# Reading a nanobody interface on a UPF0033 domain, change by change

A lysine on one of the target's helices sits in the middle of this site, offering both a positive charge and a long hydrocarbon stem. The target is a UPF0033 domain-containing protein from a Candidatus Bathyarchaeota archaeon, and the binder is a nanobody. All structures and binding changes here are a computational model's predictions, not experimental observations.

Target sequence: MSIKFEKIGEGHFLLEILGYTCPYPTLYTVKTLSKLSSGDLLEVVTDSRPSCETIPQTVEKKGYKVLGVTQIGKALWKMTIKI

Starting nanobody: QVQLQESGGGLVQAGGSLRLSCAASGTTDGYLGDGWYRQAPGKEREFVATIFMSGRTKYADSVKGRFTISRDNAKNTVYLQMNSLKPEDTAVYYCAVEKLDPRYPGGSTYYWGQGTQVTVSS

In silico complex, binder last:
Amino acid sequence: MSIKFEKIGEGHFLLEILGYTCPYPTLYTVKTLSKLSSGDLLEVVTDSRPSCETIPQTVEKKGYKVLGVTQIGKALWKMTIKI
Amino acid sequence: QVQLQESGGGLVQAGGSLRLSCAASGTTDGYLGDGWYRQAPGKEREFVATIFMSGRTKYADSVKGRFTISRDNAKNTVYLQMNSLKPEDTAVYYCAVEKLDPRYPGGSTYYWGQGTQVTVSS
Repeated sequence: MSIKFEKIGEGHFLLEILGYTCPYPTLYTVKTLSKLSSGDLLEVVTDSRPSCETIPQTVEKKGYKVLGVTQIGKALWKMTIKI
Repeated sequence: QVQLQESGGGLVQAGGSLRLSCAASGTTDGYLGDGWYRQAPGKEREFVATIFMSGRTKYADSVKGRFTISRDNAKNTVYLQMNSLKPEDTAVYYCAVEKLDPRYPGGSTYYWGQGTQVTVSS
């Protein structure tokens, strides 16, 4: 199990959540978004398939915009969220 | 588990400068940001400054323009540069780290250092 949060460019951040099951990827994503500023982008990478549905639903209810969800490898998904 | 060690405190005359350091040991997975707080004798602990992992900073009004928070990610160390010090800045300064932790209701918790004394004489 691992979680990493890092800046990958100006206003552009990566949150990598591996080995966690529901609801933890969603909890980590929501907490991380609360620390970012309007206009920032957060890329969320997870190996939790259920989180590919729950994260977009949850963050959009909170007023963030999901720009896309892409499978980037075997059992690996990337979500891009605009704050 | 994160352990924090403050350093750089001491005695300084009004108008002087000090640089506080806070070195973190242990895993940095899930770090959200670092902060400085202070507690003067007979007063409650108060917020001084924070730097988020995004690089955004926030300062208490009483220190804006005089204090600067910064972070060296390679050393896992946060700094507080204190300029134009006043006797009112005399306090024990504590560093704190917010870290993601699913065991806590808000999804994160704080870790605190032991504190370092800053004394500003007139």

Numbering is sequential along each chain, not an antibody scheme. That lysine is the target's Lys31, with Lys35 one turn along. The nanobody's CDR1 and CDR3 meet both lysines, while CDR2 lies against Lys35 and the target's strand residues Phe5 and Phe13. Each mutant is made from, and compared with, the best design so far, called the incumbent.

## The lysine pair and the neighbouring CDR2

The first mutant combines L32A in CDR1 with L100F and S108D in CDR3, and is predicted to bind worse. In the starting design, Leu32 rests on both target lysines, Leu100 on the target's Ile3, Tyr28 and Lys31, and Ser108 hydrogen-bonds to Lys31. Shrinking one leucine and enlarging the other could spoil the fit, but the mutant has no reliable pose and the changes cannot be separated.

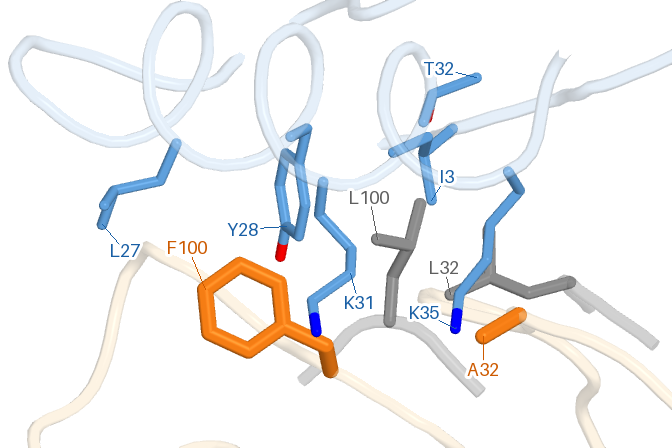
L100F and L32A laid onto the earlier pose near target Ile3, Tyr28, Lys31 and Lys35, with old side chains gray, new ones orange and target residues blue. Only one of the repeated predictions is pictured each time, with dashes for its possible hydrogen bonds; a bond that most other predictions lack is treated as absent in the text.

S54G in CDR2 leaves predicted affinity about the same. Serine lies against the target's Phe13, whereas glycine only grazes Phe13 and Lys7. That packing apparently contributes little, and the incumbent keeps its serine.

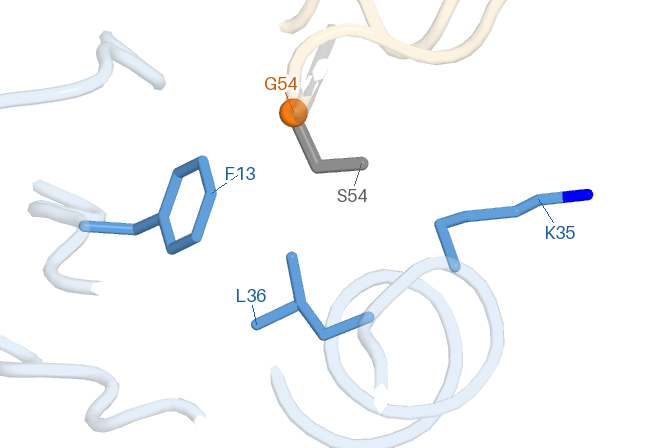
S54G with target Phe13, Lys35 and Leu36.

Next door, M53V gives a predicted gain and becomes the incumbent. Methionine packs against the target's Phe5, while valine contacts both Phe5 and Lys35. The binder's Ser54 leaves Phe13 to hydrogen-bond with the target's Ser37 and Lys35 backbone, and its Arg56 reaches the backbone of target Ser34. The shorter, branched side chain seems to let CDR2 settle against the end of the helix.

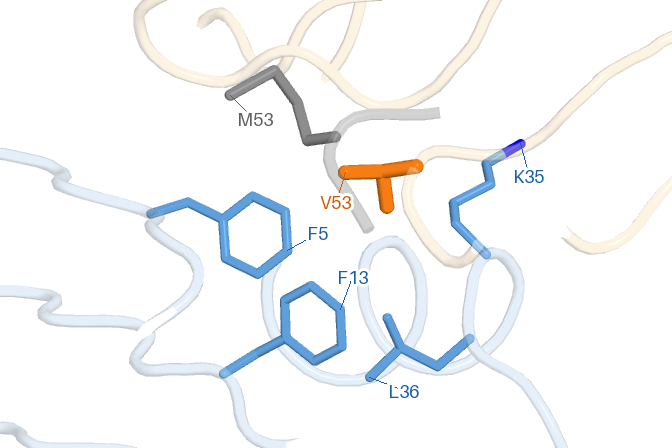
M53V with target Phe5, Phe13, Lys35 and Leu36.

Together, L32F, E98R and G107S are predicted to destabilize the complex severely. The incumbent's Leu32 now touches target Phe5 as well as the lysines, Glu98 in CDR3 forms salt bridges with both lysines, and Gly107 skims target Leu27 and Tyr28. No dependable pose emerges. Charge reversal beside two lysines is an obvious suspect, although the added bulk at the other positions may contribute.

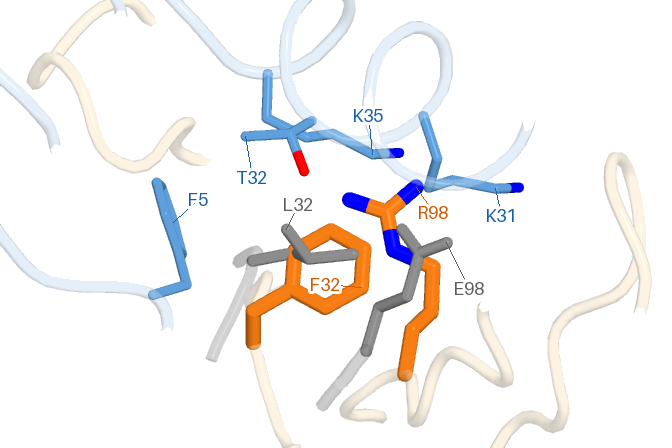
L32F and E98R laid onto the earlier pose, with target Phe5, Lys31, Thr32 and Lys35.

## CDR3 and CDR1 along the helix

G106E in CDR3 makes no real difference to predicted binding and is not kept. Glycine only brushes the target's Leu27 and Lys31. The glutamate hydrogen-bonds to Lys31 through its backbone but forms no salt bridge, so putting an acid near a lysine does not guarantee a useful pairing.

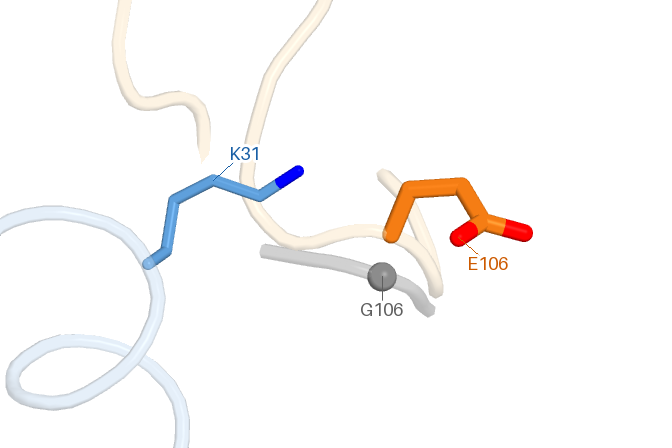
G106E beside target Lys31.

The combination of G30A, L100V and G107Q is expected to hurt badly. In the incumbent, Gly30 of CDR1 and Gly107 make only glancing contacts, with target Phe5 and with Leu27 and Tyr28 respectively, while Leu100 packs against Ile3 and Lys31. Valine may be too short, or a glycine may be needed for loop shape. With no trustworthy pose, the cause stays open.

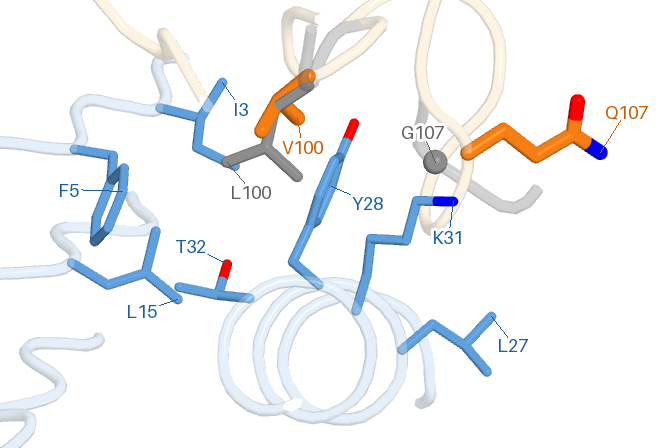
L100V and G107Q with target Ile3, Phe5, Leu27, Tyr28 and Lys31.

L32R alone brings a large predicted loss. The binder's leucine nestles among target Phe5, Lys31 and Lys35, and the arginine mutant cannot be placed with confidence. Lysine stems make good hydrophobic partners, but their charged tips probably repel an arginine. The earlier alanine and phenylalanine also appear in weaker predicted binders, though only alongside other changes.

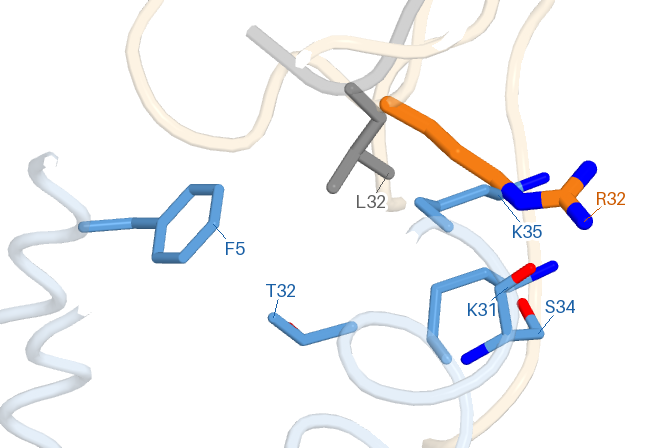
L32R laid onto the earlier pose, with target Phe5, Lys31, Thr32 and Lys35.

With E98Q, predicted affinity decreases sharply and the pose becomes uncertain. Glutamine has nearly the shape of the binder's glutamate and can still hydrogen-bond, but it cannot make the salt bridges to target Lys31 and Lys35. This is good evidence that the negative charge itself matters, and it fits the earlier mutant containing E98R.

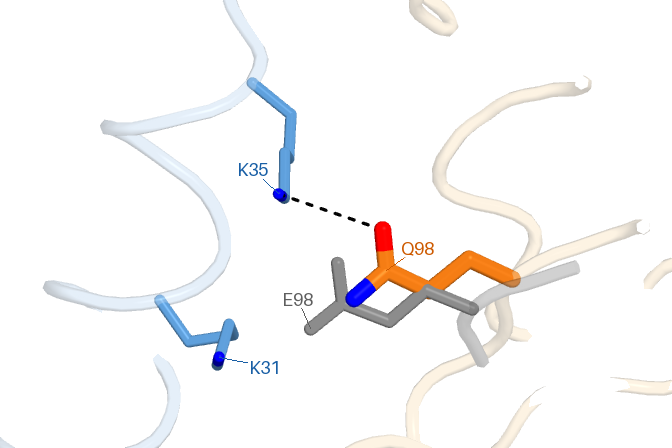
E98Q with target Lys31 and Lys35.

P102W in CDR3 is predicted to bind worse. Proline packs against the target's Ile3, Tyr20 and Tyr28. Tryptophan keeps both tyrosines, trades Ile3 for Met1 and adds a hydrogen bond from its backbone to Tyr28. These contacts do not readily explain the loss; perhaps proline's rigidity holds the loop in a useful shape.

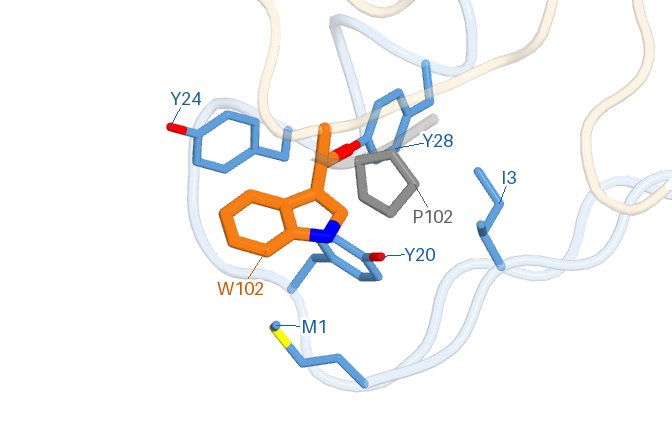
P102W with target Met1, Ile3, Tyr20, Tyr24 and Tyr28.

Y31R, F52Y and S108I, one change in each CDR, produce a steep predicted loss. The incumbent's Tyr31 hardly touches target Phe5, its Phe52 leans on Lys35, and its Ser108 hydrogen-bonds to Lys31. Isoleucine cannot make that side-chain bond, and arginine adds positive charge near a basic patch. No convincing pose is available to sort out these possibilities.

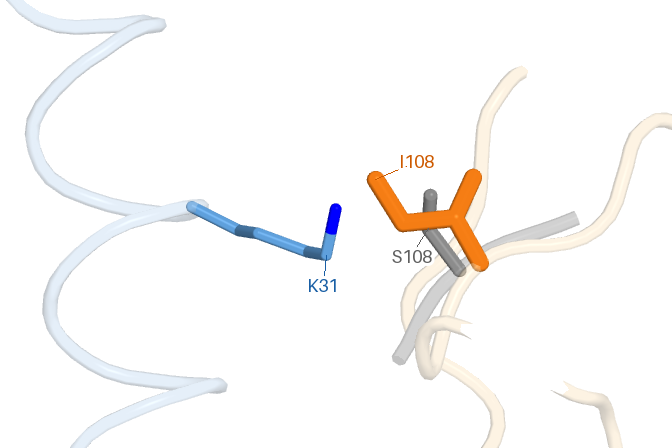
S108I beside target Lys31.

## CDR2 at the end of the helix

V53S is predicted to destabilize the complex greatly, leaving no well-defined pose. The binder's valine packs against target Phe5 and Lys35, and a small polar serine is a poor substitute for that nonpolar surface. Taken with M53V, this suggests the position wants a compact hydrophobic group, and that smallness alone is not enough.

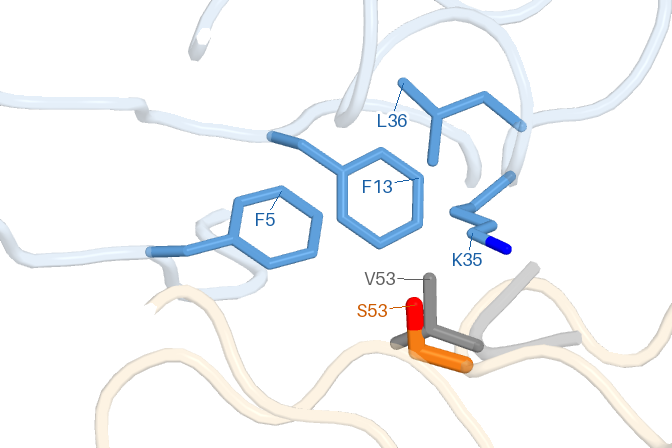
V53S with target Phe5, Phe13, Lys35 and Leu36.

R56H is expected to hurt. The incumbent's arginine hydrogen-bonds to the backbone of target Ser34 and Leu36, whereas histidine packs against Leu36 and bonds to Ser37. Exposed carbonyls at the end of a helix suit a long, positively charged donor, and histidine probably lacks the reach.

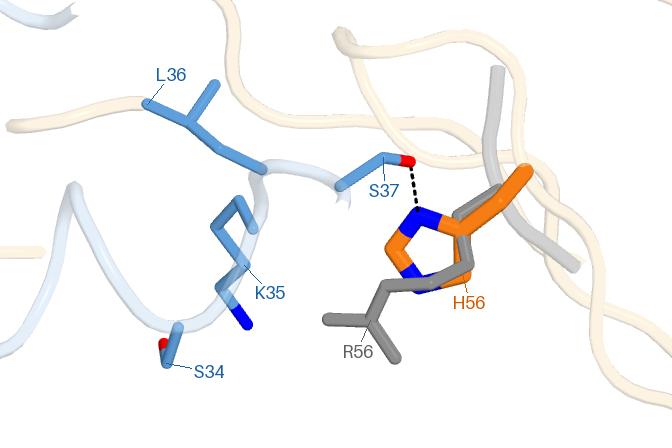
R56H with target Ser34, Lys35, Leu36 and Ser37.

## The CDR3 tip and the target's first strand

Y104I in CDR3 yields a large predicted gain and becomes the incumbent. The tyrosine has no lasting target contact, but with isoleucine the backbones of binder residues 104 and 101 both hydrogen-bond to target Tyr28. The binder's Pro102 swaps packing on target Tyr20 for a hydrogen bond from its backbone, and Pro105 settles against target Tyr24, while Val53 loses its Lys35 contact. Since the isoleucine side chain itself packs on nothing in the target, the benefit probably comes from reshaping the loop.

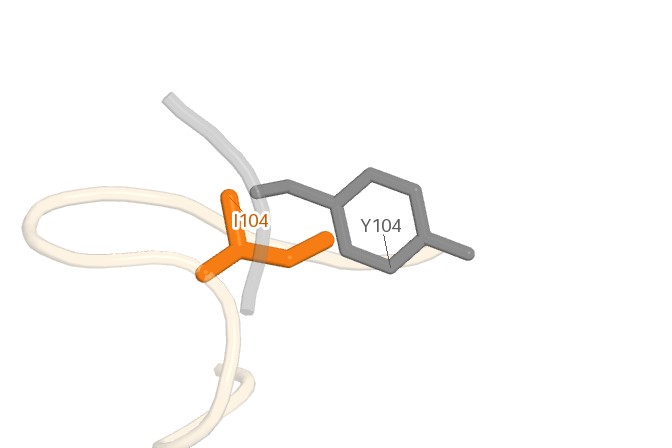
Y104I, with no target residue near enough to be drawn.

With T28I, G30N and Y110T, predicted affinity increases, and all three are carried forward. Binder positions 28 and 110 make no steady target contact before or after. Asn30, replacing a glycine that only grazes target Phe5, hydrogen-bonds to the backbone of Ile3 and Phe5 and packs against Ile3. An amide suits an exposed strand edge because it can both donate and accept hydrogen bonds. That makes G30N the likeliest contributor, but no mutant isolates it.

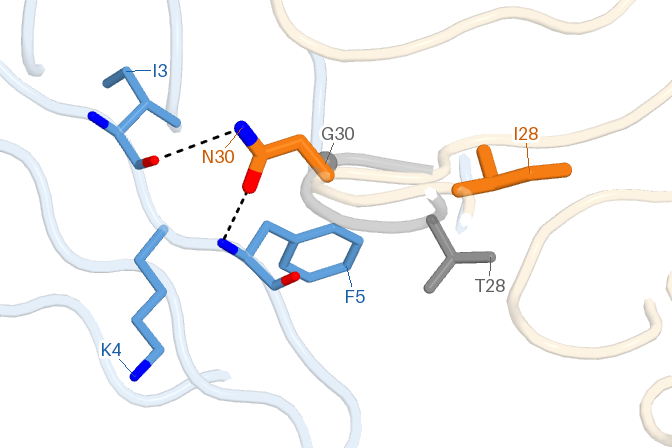
G30N and T28I with target Ile3, Lys4 and Phe5.

L100R is predicted to bind far worse. The binder's leucine now sits among target Ile3, Phe5 and Lys31, and the arginine mutant finds no credible pose. As at position 32, the likely problem is a positive charge pushed into hydrophobic packing beside a lysine. The earlier mutants containing phenylalanine or valine here are consistent with a preference for leucine.

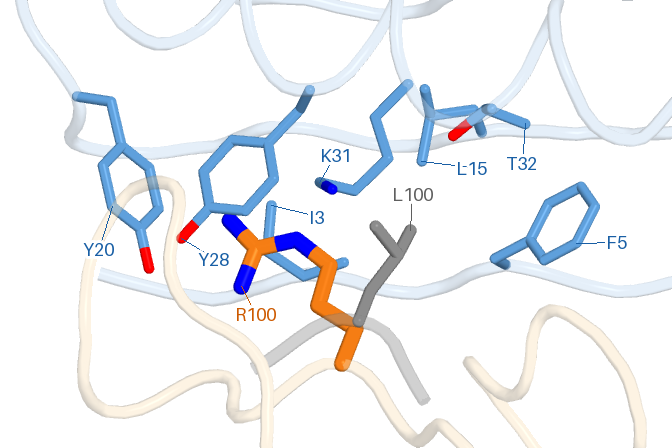
L100R laid onto the earlier pose, with target Ile3, Phe5, Leu15, Tyr28 and Lys31.

## The loop after the helix and its surroundings

F52Y, S54Q and I104L together are expected to hurt severely. The incumbent's Phe52 rests on target Lys35, and Ile104 bonds to Tyr28 through its backbone. Ser54 fits against target Leu36 and Ser37, hydrogen-bonding to Ser37 and the Lys35 backbone. Glutamine may be too long for that niche, but the mutant's pose is unresolved. F52Y appears in two heavy predicted losses without ever being tested alone.

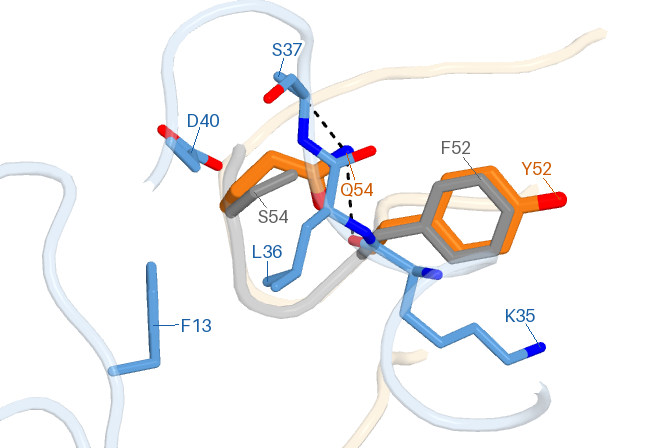
S54Q and F52Y with target Phe13, Lys35, Leu36, Ser37 and Asp40.

N30Y, Y31S and S54T also add up to a large predicted loss. The binder's Tyr30 packs against target Phe5 and Lys7 and makes a backbone-to-backbone bond with Phe5, but gives up asparagine's hold on Ile3. Ser31, like the tyrosine it replaces, only skims Phe5. Thr54 touches target Phe13 and Leu36 without serine's hydrogen bonds. The binder's Arg56 also loses its bonds to the target backbone, and Leu100 slips off Phe5. The new packing seems a poor trade for those hydrogen bonds, though no single change can be blamed.

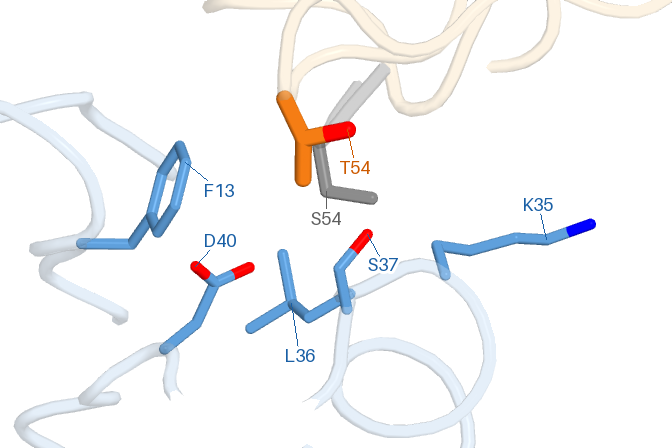
S54T with target Phe13, Lys35, Leu36, Ser37 and Asp40.

## What this target wants

The best design overall carries T28I, G30N, M53V, Y104I and Y110T. It is predicted to bind far better than the start, with a confidently modelled interface.

Final nanobody: QVQLQESGGGLVQAGGSLRLSCAASGTIDNYLGDGWYRQAPGKEREFVATIFVSGRTKYADSVKGRFTISRDNAKNTVYLQMNSLKPEDTAVYYCAVEKLDPRIPGGSTTYWGQGTQVTVSS

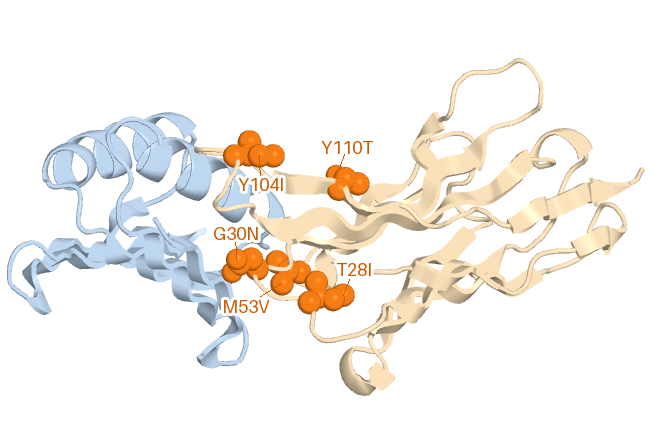
The whole final complex, with the target pale blue, the binder pale orange and side chains that differ from the start as orange spheres.

At the centre, the predictions favor a negative charge at binder position 98 to pair with target Lys31 and Lys35. Around it they favor hydrophobic side chains: leucines at 32 and 100 and valine at 53, covering the lysine stems and the target's Ile3, Phe5 and Phe13. Phe52 also rests on Lys35, though its contribution is not isolated.

At the edges, they favor hydrogen bonds to the target's backbone, from Arg56 and a small Ser54 at the end of the helix, and probably from Asn30 along the strand. In CDR3, proline at 102 and isoleucine at 104 appear to present the loop's backbone to target Tyr20 and Tyr28.

The predictions argue against neutralizing binder position 98, placing arginine at 32 or 100, putting serine at 53, shortening Arg56 to histidine, or replacing Pro102 with a bulky tryptophan.